# Tuning an antibody against a DUF1330 protein

The target is a DUF1330 domain-containing protein. Its site combines a helical surface, hydrophobic side chains from strands, and neighboring loops.

Target sequence: MENQSPAKGYLIATFTIHDQATFQKYVEAGGHLAAKFNGKVILFDANPKIVEGKSEAIIALMEFATASDAERFYNSPEYTAARQFRISATTSTIILAEGLAQ

Starting antibody Fv: VH: EVQLVESGGGLVQPGGSLRLSCVASGFGVLLYYMNWVRQAPGKGLEWLSYISAYKGEKYYADSVKGRFTISRDNAKNSMYLQMNSLRAEDTAVYYCVRINLVKKNGLDAQYIASWGQGTLVTVSS VL: DIVMTQSPLSLPVTPGEPASISCRSSQSLLKKGVNLFDWYLQKPGQSPQLLIYLASNRFSGVPDRFSGSGSGTDFTLKISRVEAEDVGVYYCMQTLGPITFGQGTRLEIK

Computed backbone of the complex, before any changes:
């Protein structure tokens, strides 16, 4: 059996906050969860330079040890509960993606 | 657990400059309104400045506007207060504080639940 | 700036007795039915700590002997039975405009 390092998993988010108090509940309910799934925030830019096209106001990127870890994070009961605050507080696009093979 | 630790206070001559630091743990400084508040010896509390969550908009009390600059460094999870043209009346303990929001009747109301221990600035010749 | 005026400035009390502190603002702090007004306690040698937010809501961990009341321009903090640990300086604060504090009420055991 060949021993391979799995490709990393990513959660890519763009969002605009309309309701900061509710978004703060999201941060408090969900801000610690990524680490439980071997994930970490590697980019959070609240004032990105948009050079082409459209984007929401804030860009965030989470990196997970594997794509499976990112899927488990997003679909976990804890995150499913927490994300209701984000959904109600923002206009957002959330994308799960797999990194290139290493 | 939320912690705020100020540093950088000390003795400085009038007209001098000093930079205060506030290191946060247990939360990200980018995600909250962060404030500086001071307390002169024998006096009450005076709000000085804030930097807004996310966008980083900055606001100052009239007493320090033009002399003090608030900033943050997200990579170091830290907030700063650059104090220039210091005067004797700037002598105080300086506190770093985090603003909490609560939604009530459609309002984002504010309160302070997290204070640092304070750092003493003495402006004297 | 909104001026916050506390009375009394000094409050000696006997342990076990009630205490009351008043704060008056120079303009109404009521917005959309919410009083943008808080109470803080600074114990000797410590940083301030939150007691009451939005005039009447007790913060987590604050004993129920503390209560806040009032609306608009007049606010009151009451301690039903003062204990030794309640010694310190009490500050009111408003958040309707740029934050301002009252001048403080020093509570002492006599």
């Amino acid at each position: 059996m060949e021993n391979q390092s799995p490709a990393k998993g990513y959660l890519i988010a763009t969002f605009t906050i309309h309701d900061q108090a509710t978004f703060q509940k999201y941060v408090e309910a969900g801000g610690h969860l990524a680490a439980k799934f071997n994930g970490k925030v590697i980019l959070f830019d609240a004032n990105p330079k948009i050079v082409e096209g459209k984007s929401e106001a804030i860009i965030a990127l989470m990196e997970f040890a594997t794509a499976s870890d990112a899927e488990r994070f997003y679909n976990s009961p804890e995150y499913t509960a927490a994300r209701q605050f984000r959904i109600s507080a923002t206009t957002s696009t959330i994308i799960l993606a797999e990194g290139l093979a290493q | 657990e939320v912690q705020l630790v100020e540093s950088g206070g000390g003795l400085v001559q009038p007209g001098g400059s000093l930079r205060l630091s506030c290191v946060a743990s247990g939360f990200g400084v980018l995600l909250y309104y962060m404030n500086w508040v001071r307390q002169a010896p024998g006096k009450g509390l005076e709000w000085l400045s804030y930097i807004s969550a996310y966008k980083g908009e900055k606001y100052y009390a009239d007493s320090v506007k033009g002399r003090f600059t608030i900033s943050r460094d997200n990579a170091k999870n830290s907030m700063y207060l650059q104090m220039n043209s210091l005067r004797a009346e700037d002598t105080a303990v300086y506190y770093c504080v985090r603003i909490n929001l609560v939604k009530k009747n459609g309002l984002d109301a504010q309160y302070i639940a997290s204070w640092g221990q304070g750092t003493l600035v003495t402006v004297s010749s | 700036d909104i001026v916050m005026t506390q009375s009394p400035l000094s409050l000696p009390v006997t342990p076990g007795e009630p205490a009351s502190i008043s704060c008056r603002s120079s303009q109404s702090l009521l917005k959309k039915g919410v009083n943008l007004f808080d109470w803080y306690l600074q114990k000797p040698g410590q940083s301030p700590q939150l007691l009451i937010y939005l005039a009447s809501n007790r913060f987590s961990g604050v004993p129920d002997r503390f209560s806040g009341s009032g609306s608009g321009t007049d606010f009151t903090l009451k301690i039903s039975r003062v204990e030794a640990e309640d010694v310190g300086v009490y500050y009111c604060m408003q958040t309707l405009g740029p934050i301002t504090f009252g001048q403080g009420t020093r509570l002492e055991i006599k």

Numbering runs sequentially along each chain. Every structure here, and every gain, loss or neutral effect, is computed rather than measured. Each trial is compared with the baseline, the best design so far.

## Trial 1

What follows from heavy-chain L to F at position 31, where leucine rests against target V27?

Prediction: Computed binding goes up, and F31 enters the baseline. The ring keeps V27 and also reaches target F44, probably covering more hydrophobic surface. Heavy-chain K55 gains a backbone hydrogen bond to target N47.

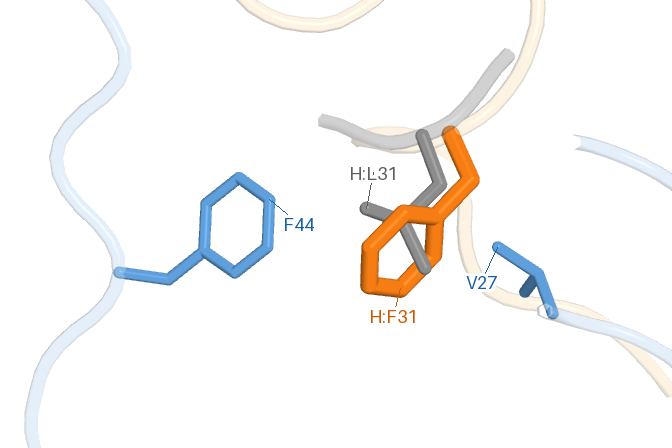
Heavy-chain L to F at position 31 beside V27 and F44, with the old side chain gray, the new one orange and target residues blue. Dashes in these pictures mark polar contacts in a single prediction; the text goes by what most predictions agree on, which may be fewer bonds.

## Trial 2

Heavy-chain N100 grazes target Q24, and light-chain L96 has no lasting contact. What do N to S at position 100 and L to Y at position 96 do?

Prediction: The effect is neutral, so the baseline stays. Serine still only grazes Q24, and tyrosine finds no stable partner.

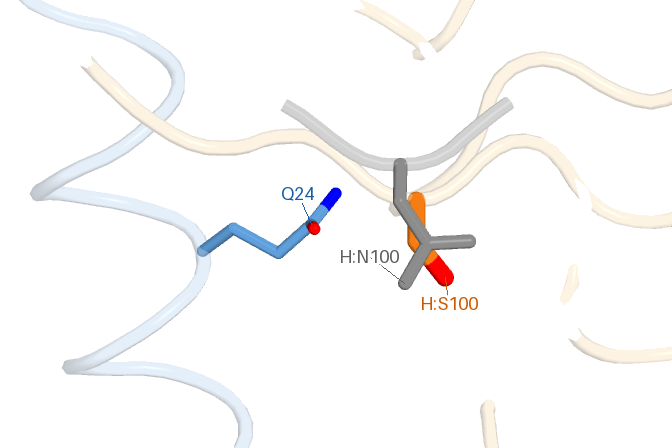
Heavy-chain N to S at position 100, with target Q24.

## Trial 3

What about heavy-chain N to S at position 100 alone, at the fringe of target Q24?

Prediction: Computed binding holds level, and the mutation is dropped. Serine remains marginal. Heavy-chain D108 picks up contacts with target Q20 and the A21 backbone, without evident benefit.

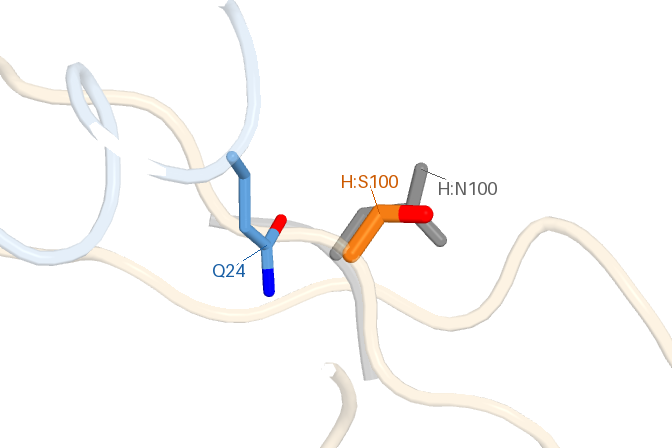
Heavy-chain N to S at position 100, near target Q24.

## Trial 4

Heavy-chain V102 brushes target A21, while K103 forms a salt bridge with target D19. How do V to L at position 102 and K to D at position 103 fare?

Prediction: Little changes, and neither is kept. Leucine still only brushes A21. Aspartate replaces the bridge with like charges close together, so the bridge seems to contribute little.

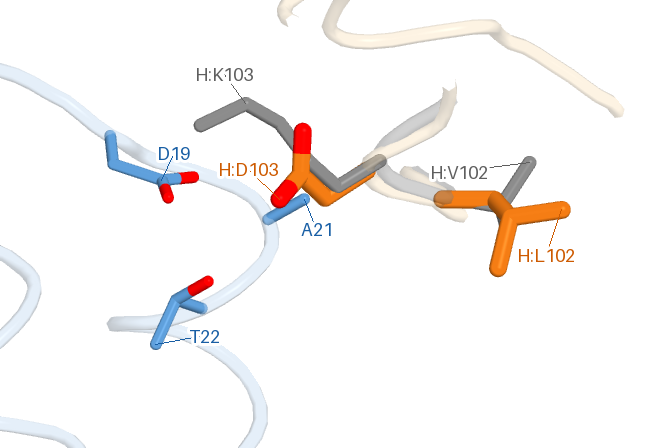
Heavy-chain V to L at position 102 and K to D at position 103, with target D19, A21 and T22.

## Trial 5

Heavy-chain L30 meets target F44, and F31 meets both V27 and F44. What comes of L to V at position 30 with F to M at position 31?

Prediction: The pair is computed to be neutral, leaving the baseline unchanged. Both replacements keep those partners, suggesting that this patch accepts several hydrophobic shapes.

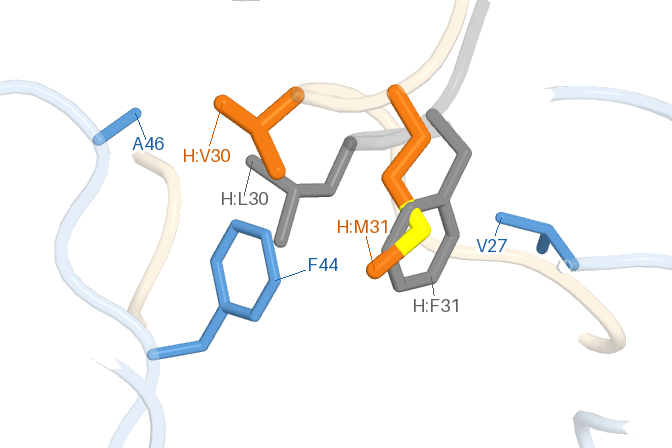
Heavy-chain L to V at position 30 and F to M at position 31, with target V27, F44 and A46.

## Trial 6

Heavy-chain G28 has no persistent target contact. Does G to Q at position 28 matter?

Prediction: Computed binding is essentially unchanged, and glycine stays. The added side chain finds nothing to hold.

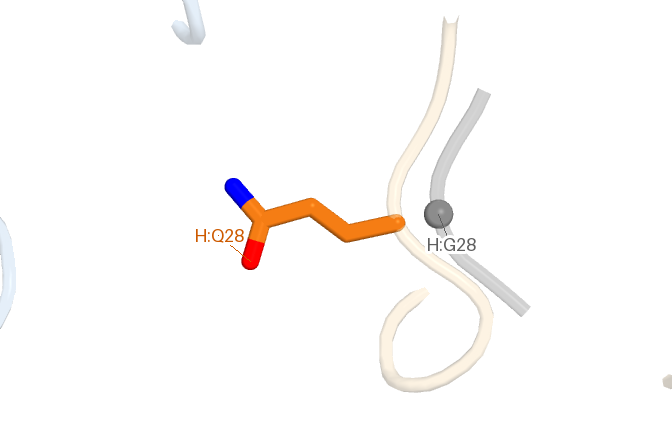
Heavy-chain G to Q at position 28, with no target residue close enough to draw.

## Trial 7

What happens with heavy-chain K to A at position 103, where lysine pairs with target D19?

Prediction: The effect is neutral, and lysine is retained. Alanine only skims target D19, A21 and T22. As in trial 4, the salt bridge appears dispensable, perhaps because water competes for these charges.

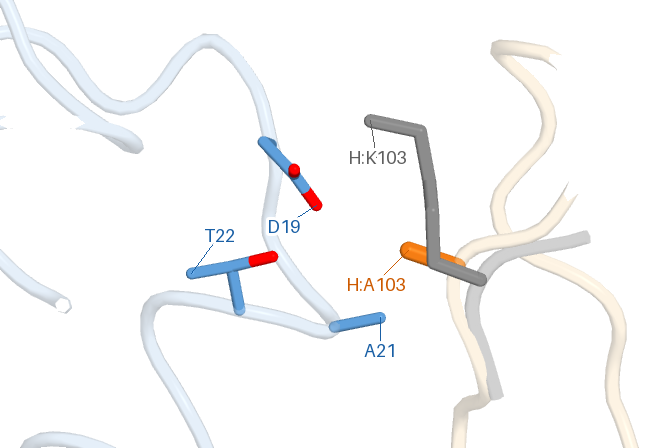
Heavy-chain K to A at position 103, with target D19, A21 and T22.

## Trial 8

Heavy-chain L30 lies against target F44. What does L to T at position 30 do?

Prediction: There is no clear gain or loss, and leucine stays. Threonine still meets F44, so a smaller, partly polar side chain seems sufficient.

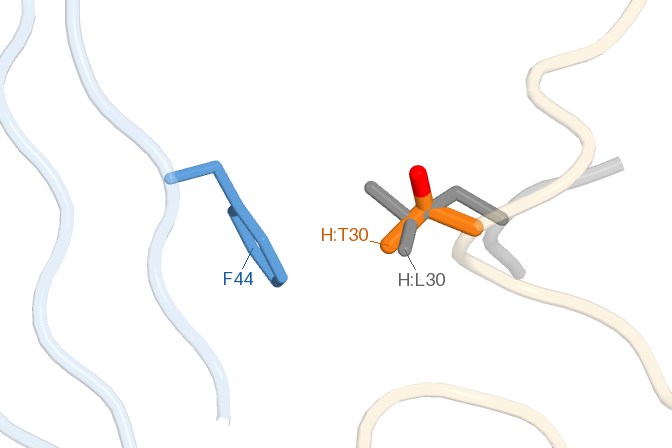
Heavy-chain L to T at position 30, beside target F44.

## Trial 9

Heavy-chain Y32 rests on target Q24 and hydrogen-bonds to E28, while Y54 contacts target I17, F23 and F44. What follows from Y to K at position 32 and Y to V at position 54?

Prediction: Computed binding goes down sharply, and both tyrosines stay. The antibody can no longer be placed reliably. Losing two broad rings probably removes important packing, though their shares cannot be separated.

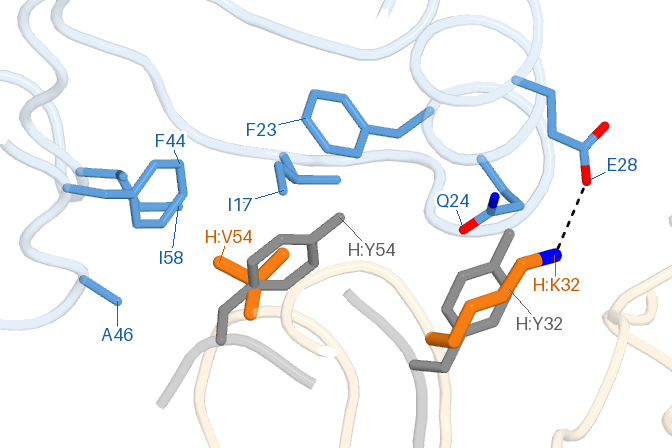
Heavy-chain Y to K at position 32 and Y to V at position 54, with target I17, F23, Q24, E28, F44, A46 and I58.

## Trial 10

What about heavy-chain Y to Q at position 32 alone, where tyrosine engages target Q24 and E28?

Prediction: There is a large predicted loss, and the baseline stands. The modelled binding arrangement becomes uncertain. Glutamine can hydrogen-bond, but probably cannot match tyrosine's flat packing surface and rigidly positioned hydroxyl.

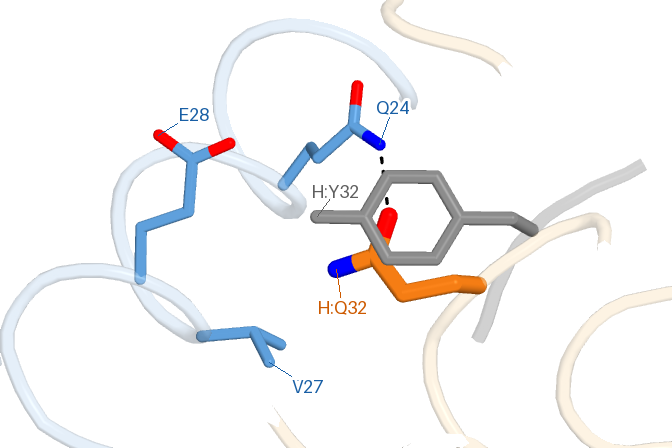
Heavy-chain Y to Q at position 32, with target Q24, V27 and E28.

## Trial 11

Heavy-chain D108 hydrogen-bonds to the backbone of target Q20 but sits near the like-charged D19. How does D to N at position 108 fare?

Prediction: Computed binding barely moves, and aspartate stays. Asparagine only brushes target D19, Q20 and A21. Relief from repulsion may be offset by the lost hydrogen bond.

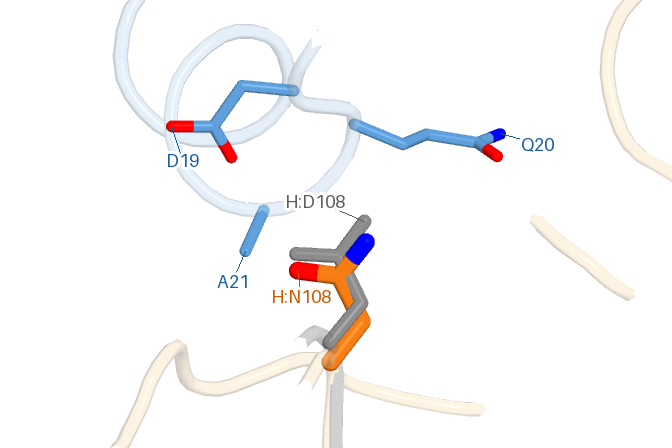
Heavy-chain D to N at position 108, with target D19, Q20 and A21.

## Trial 12

Heavy-chain D108 lies by target D19 and Q20, while light-chain N57 has no stable contact. What do D to S at position 108 and N to T at position 57 bring?

Prediction: The predicted effect is strongly positive, and both join the baseline. Serine hydrogen-bonds to the backbone of target Q20 and A21 and nestles against A21. Threonine stays out of steady contact. A small, uncharged hydroxyl plausibly fits where asparagine did not, but neither mutation is tested alone.

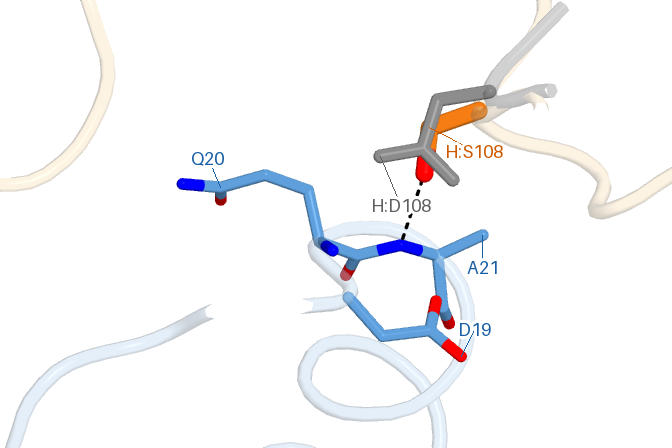
Heavy-chain D to S at position 108, with target D19, Q20 and A21.

## Trial 13

Heavy-chain L30 touches target F44, and Y54 touches I17, F23, F44 and I58. What results from L to M at position 30 with Y to A at position 54?

Prediction: The pair is computed to be highly unfavorable and is discarded. Methionine keeps F44, but alanine only grazes target A46 and I58. Heavy-chain S108 also loses its hold on target A21. The missing ring is the likelier cause, since position 30 tolerates other replacements.

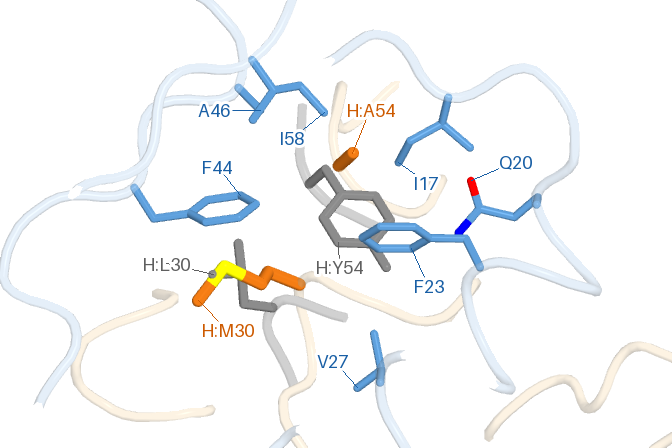
Heavy-chain L to M at position 30 and Y to A at position 54, with target I17, Q20, F23, V27, F44, A46 and I58.

## Trial 14

What does heavy-chain Y to W at position 54 do, where tyrosine sits among target I17, F23, F44 and I58?

Prediction: Computed binding drops steeply, so tyrosine remains. No dependable placement emerges. Tryptophan may be too bulky, suggesting that this cluster needs a particular shape and not just an aromatic ring.

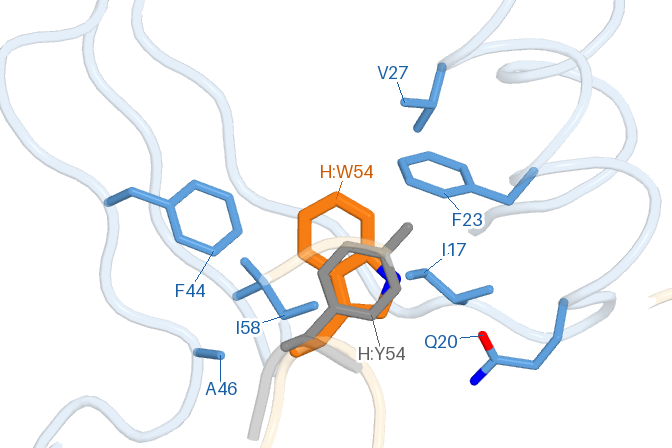
Heavy-chain Y to W at position 54, with target I17, Q20, F23, V27, F44, A46 and I58.

## Trial 15

Heavy-chain E57 makes no sustained target contact. What about E to D at position 57?

Prediction: The effect is neutral, and glutamate stays. The shorter acid likewise has no partner on the target.

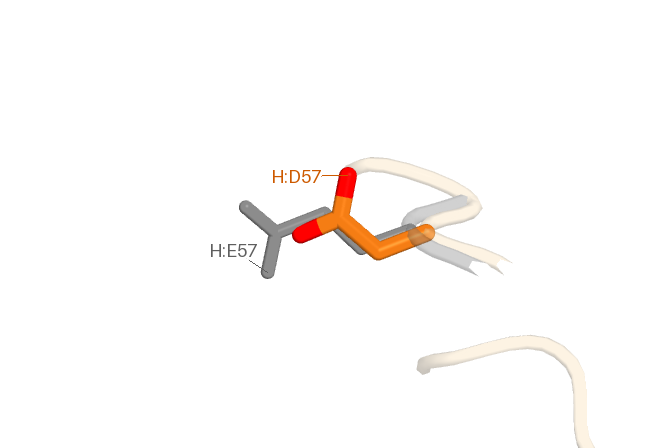
Heavy-chain E to D at position 57, with no target residue near enough to show.

## Trial 16

Heavy-chain F31 covers target V27 and F44, while Y32 engages Q24 and E28. How do F to D at position 31 and Y to N at position 32 fare?

Prediction: The predicted effect is strongly negative, and neither is adopted. The model cannot settle on a trustworthy complex. Aspartate poorly suits a hydrophobic patch, though losing Y32 could be enough by itself, given trial 10.

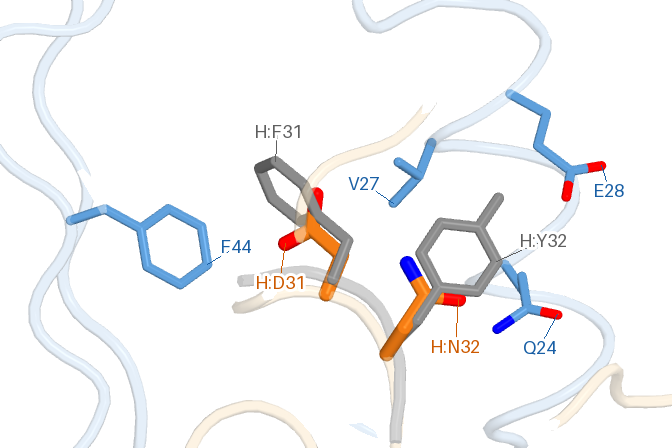
Heavy-chain F to D at position 31 and Y to N at position 32, laid onto the earlier design's pose, with target Q24, V27, E28 and F44.

## Trial 17

Heavy-chain Y33 has no steady contact, and N100 grazes target Q24. What follows from Y to N at position 33 with N to S at position 100?

Prediction: There is a predicted gain, and both enter the baseline. Neither position changes its contacts, which leaves the gain unexplained. S100 alone is neutral on an earlier baseline, but N33 is never isolated.

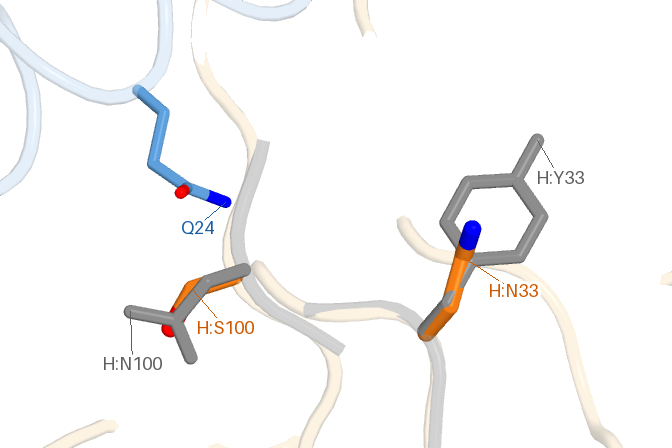
Heavy-chain Y to N at position 33 and N to S at position 100, with target Q24.

## The final design

The best design carries heavy-chain F31, N33, S100 and S108, plus light-chain T57. Its computed binding is far better than the starting antibody's, and its interface is modelled with confidence.

Final sequence: VH: EVQLVESGGGLVQPGGSLRLSCVASGFGVLFYNMNWVRQAPGKGLEWLSYISAYKGEKYYADSVKGRFTISRDNAKNSMYLQMNSLRAEDTAVYYCVRISLVKKNGLSAQYIASWGQGTLVTVSS VL: DIVMTQSPLSLPVTPGEPASISCRSSQSLLKKGVNLFDWYLQKPGQSPQLLIYLASTRFSGVPDRFSGSGSGTDFTLKISRVEAEDVGVYYCMQTLGPITFGQGTRLEIK

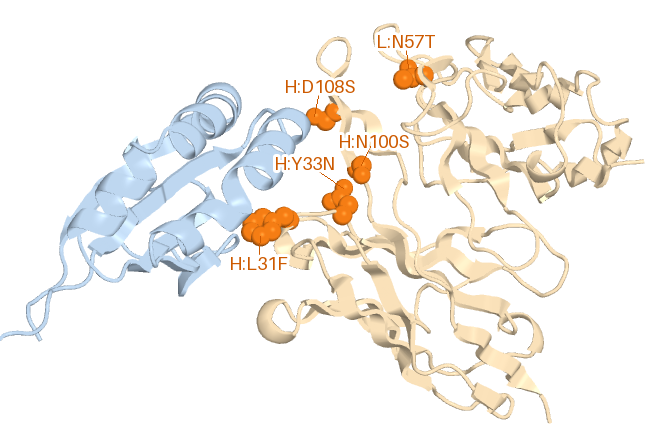
The final complex, with the target pale blue, the binder pale orange and side chains that differ from the start as orange spheres.

## What does this target want?

The predictions favor an interface carried by the heavy chain. Y54 fits among target I17, F23, F44 and I58, and Y32 lies on target Q24 while hydrogen-bonding to E28. Position 31 suits a hydrophobic side chain that spans target V27 and F44, such as phenylalanine or methionine. At position 108, they point to a small, neutral hydrogen-bonding group against the target backbone near A21, although serine's gain comes with a light-chain mutation.

Heavy-chain L101, against target Q20, A21 and Q24, and K55, whose backbone bonds to target N47, also contribute contacts but are never varied. Heavy-chain positions 30 and 103 appear permissive.

The predictions argue against replacing Y32 with a nonaromatic polar residue and against enlarging Y54. With less certainty, since these mutations come in pairs, they also discourage shrinking Y54 or putting an acid at position 31.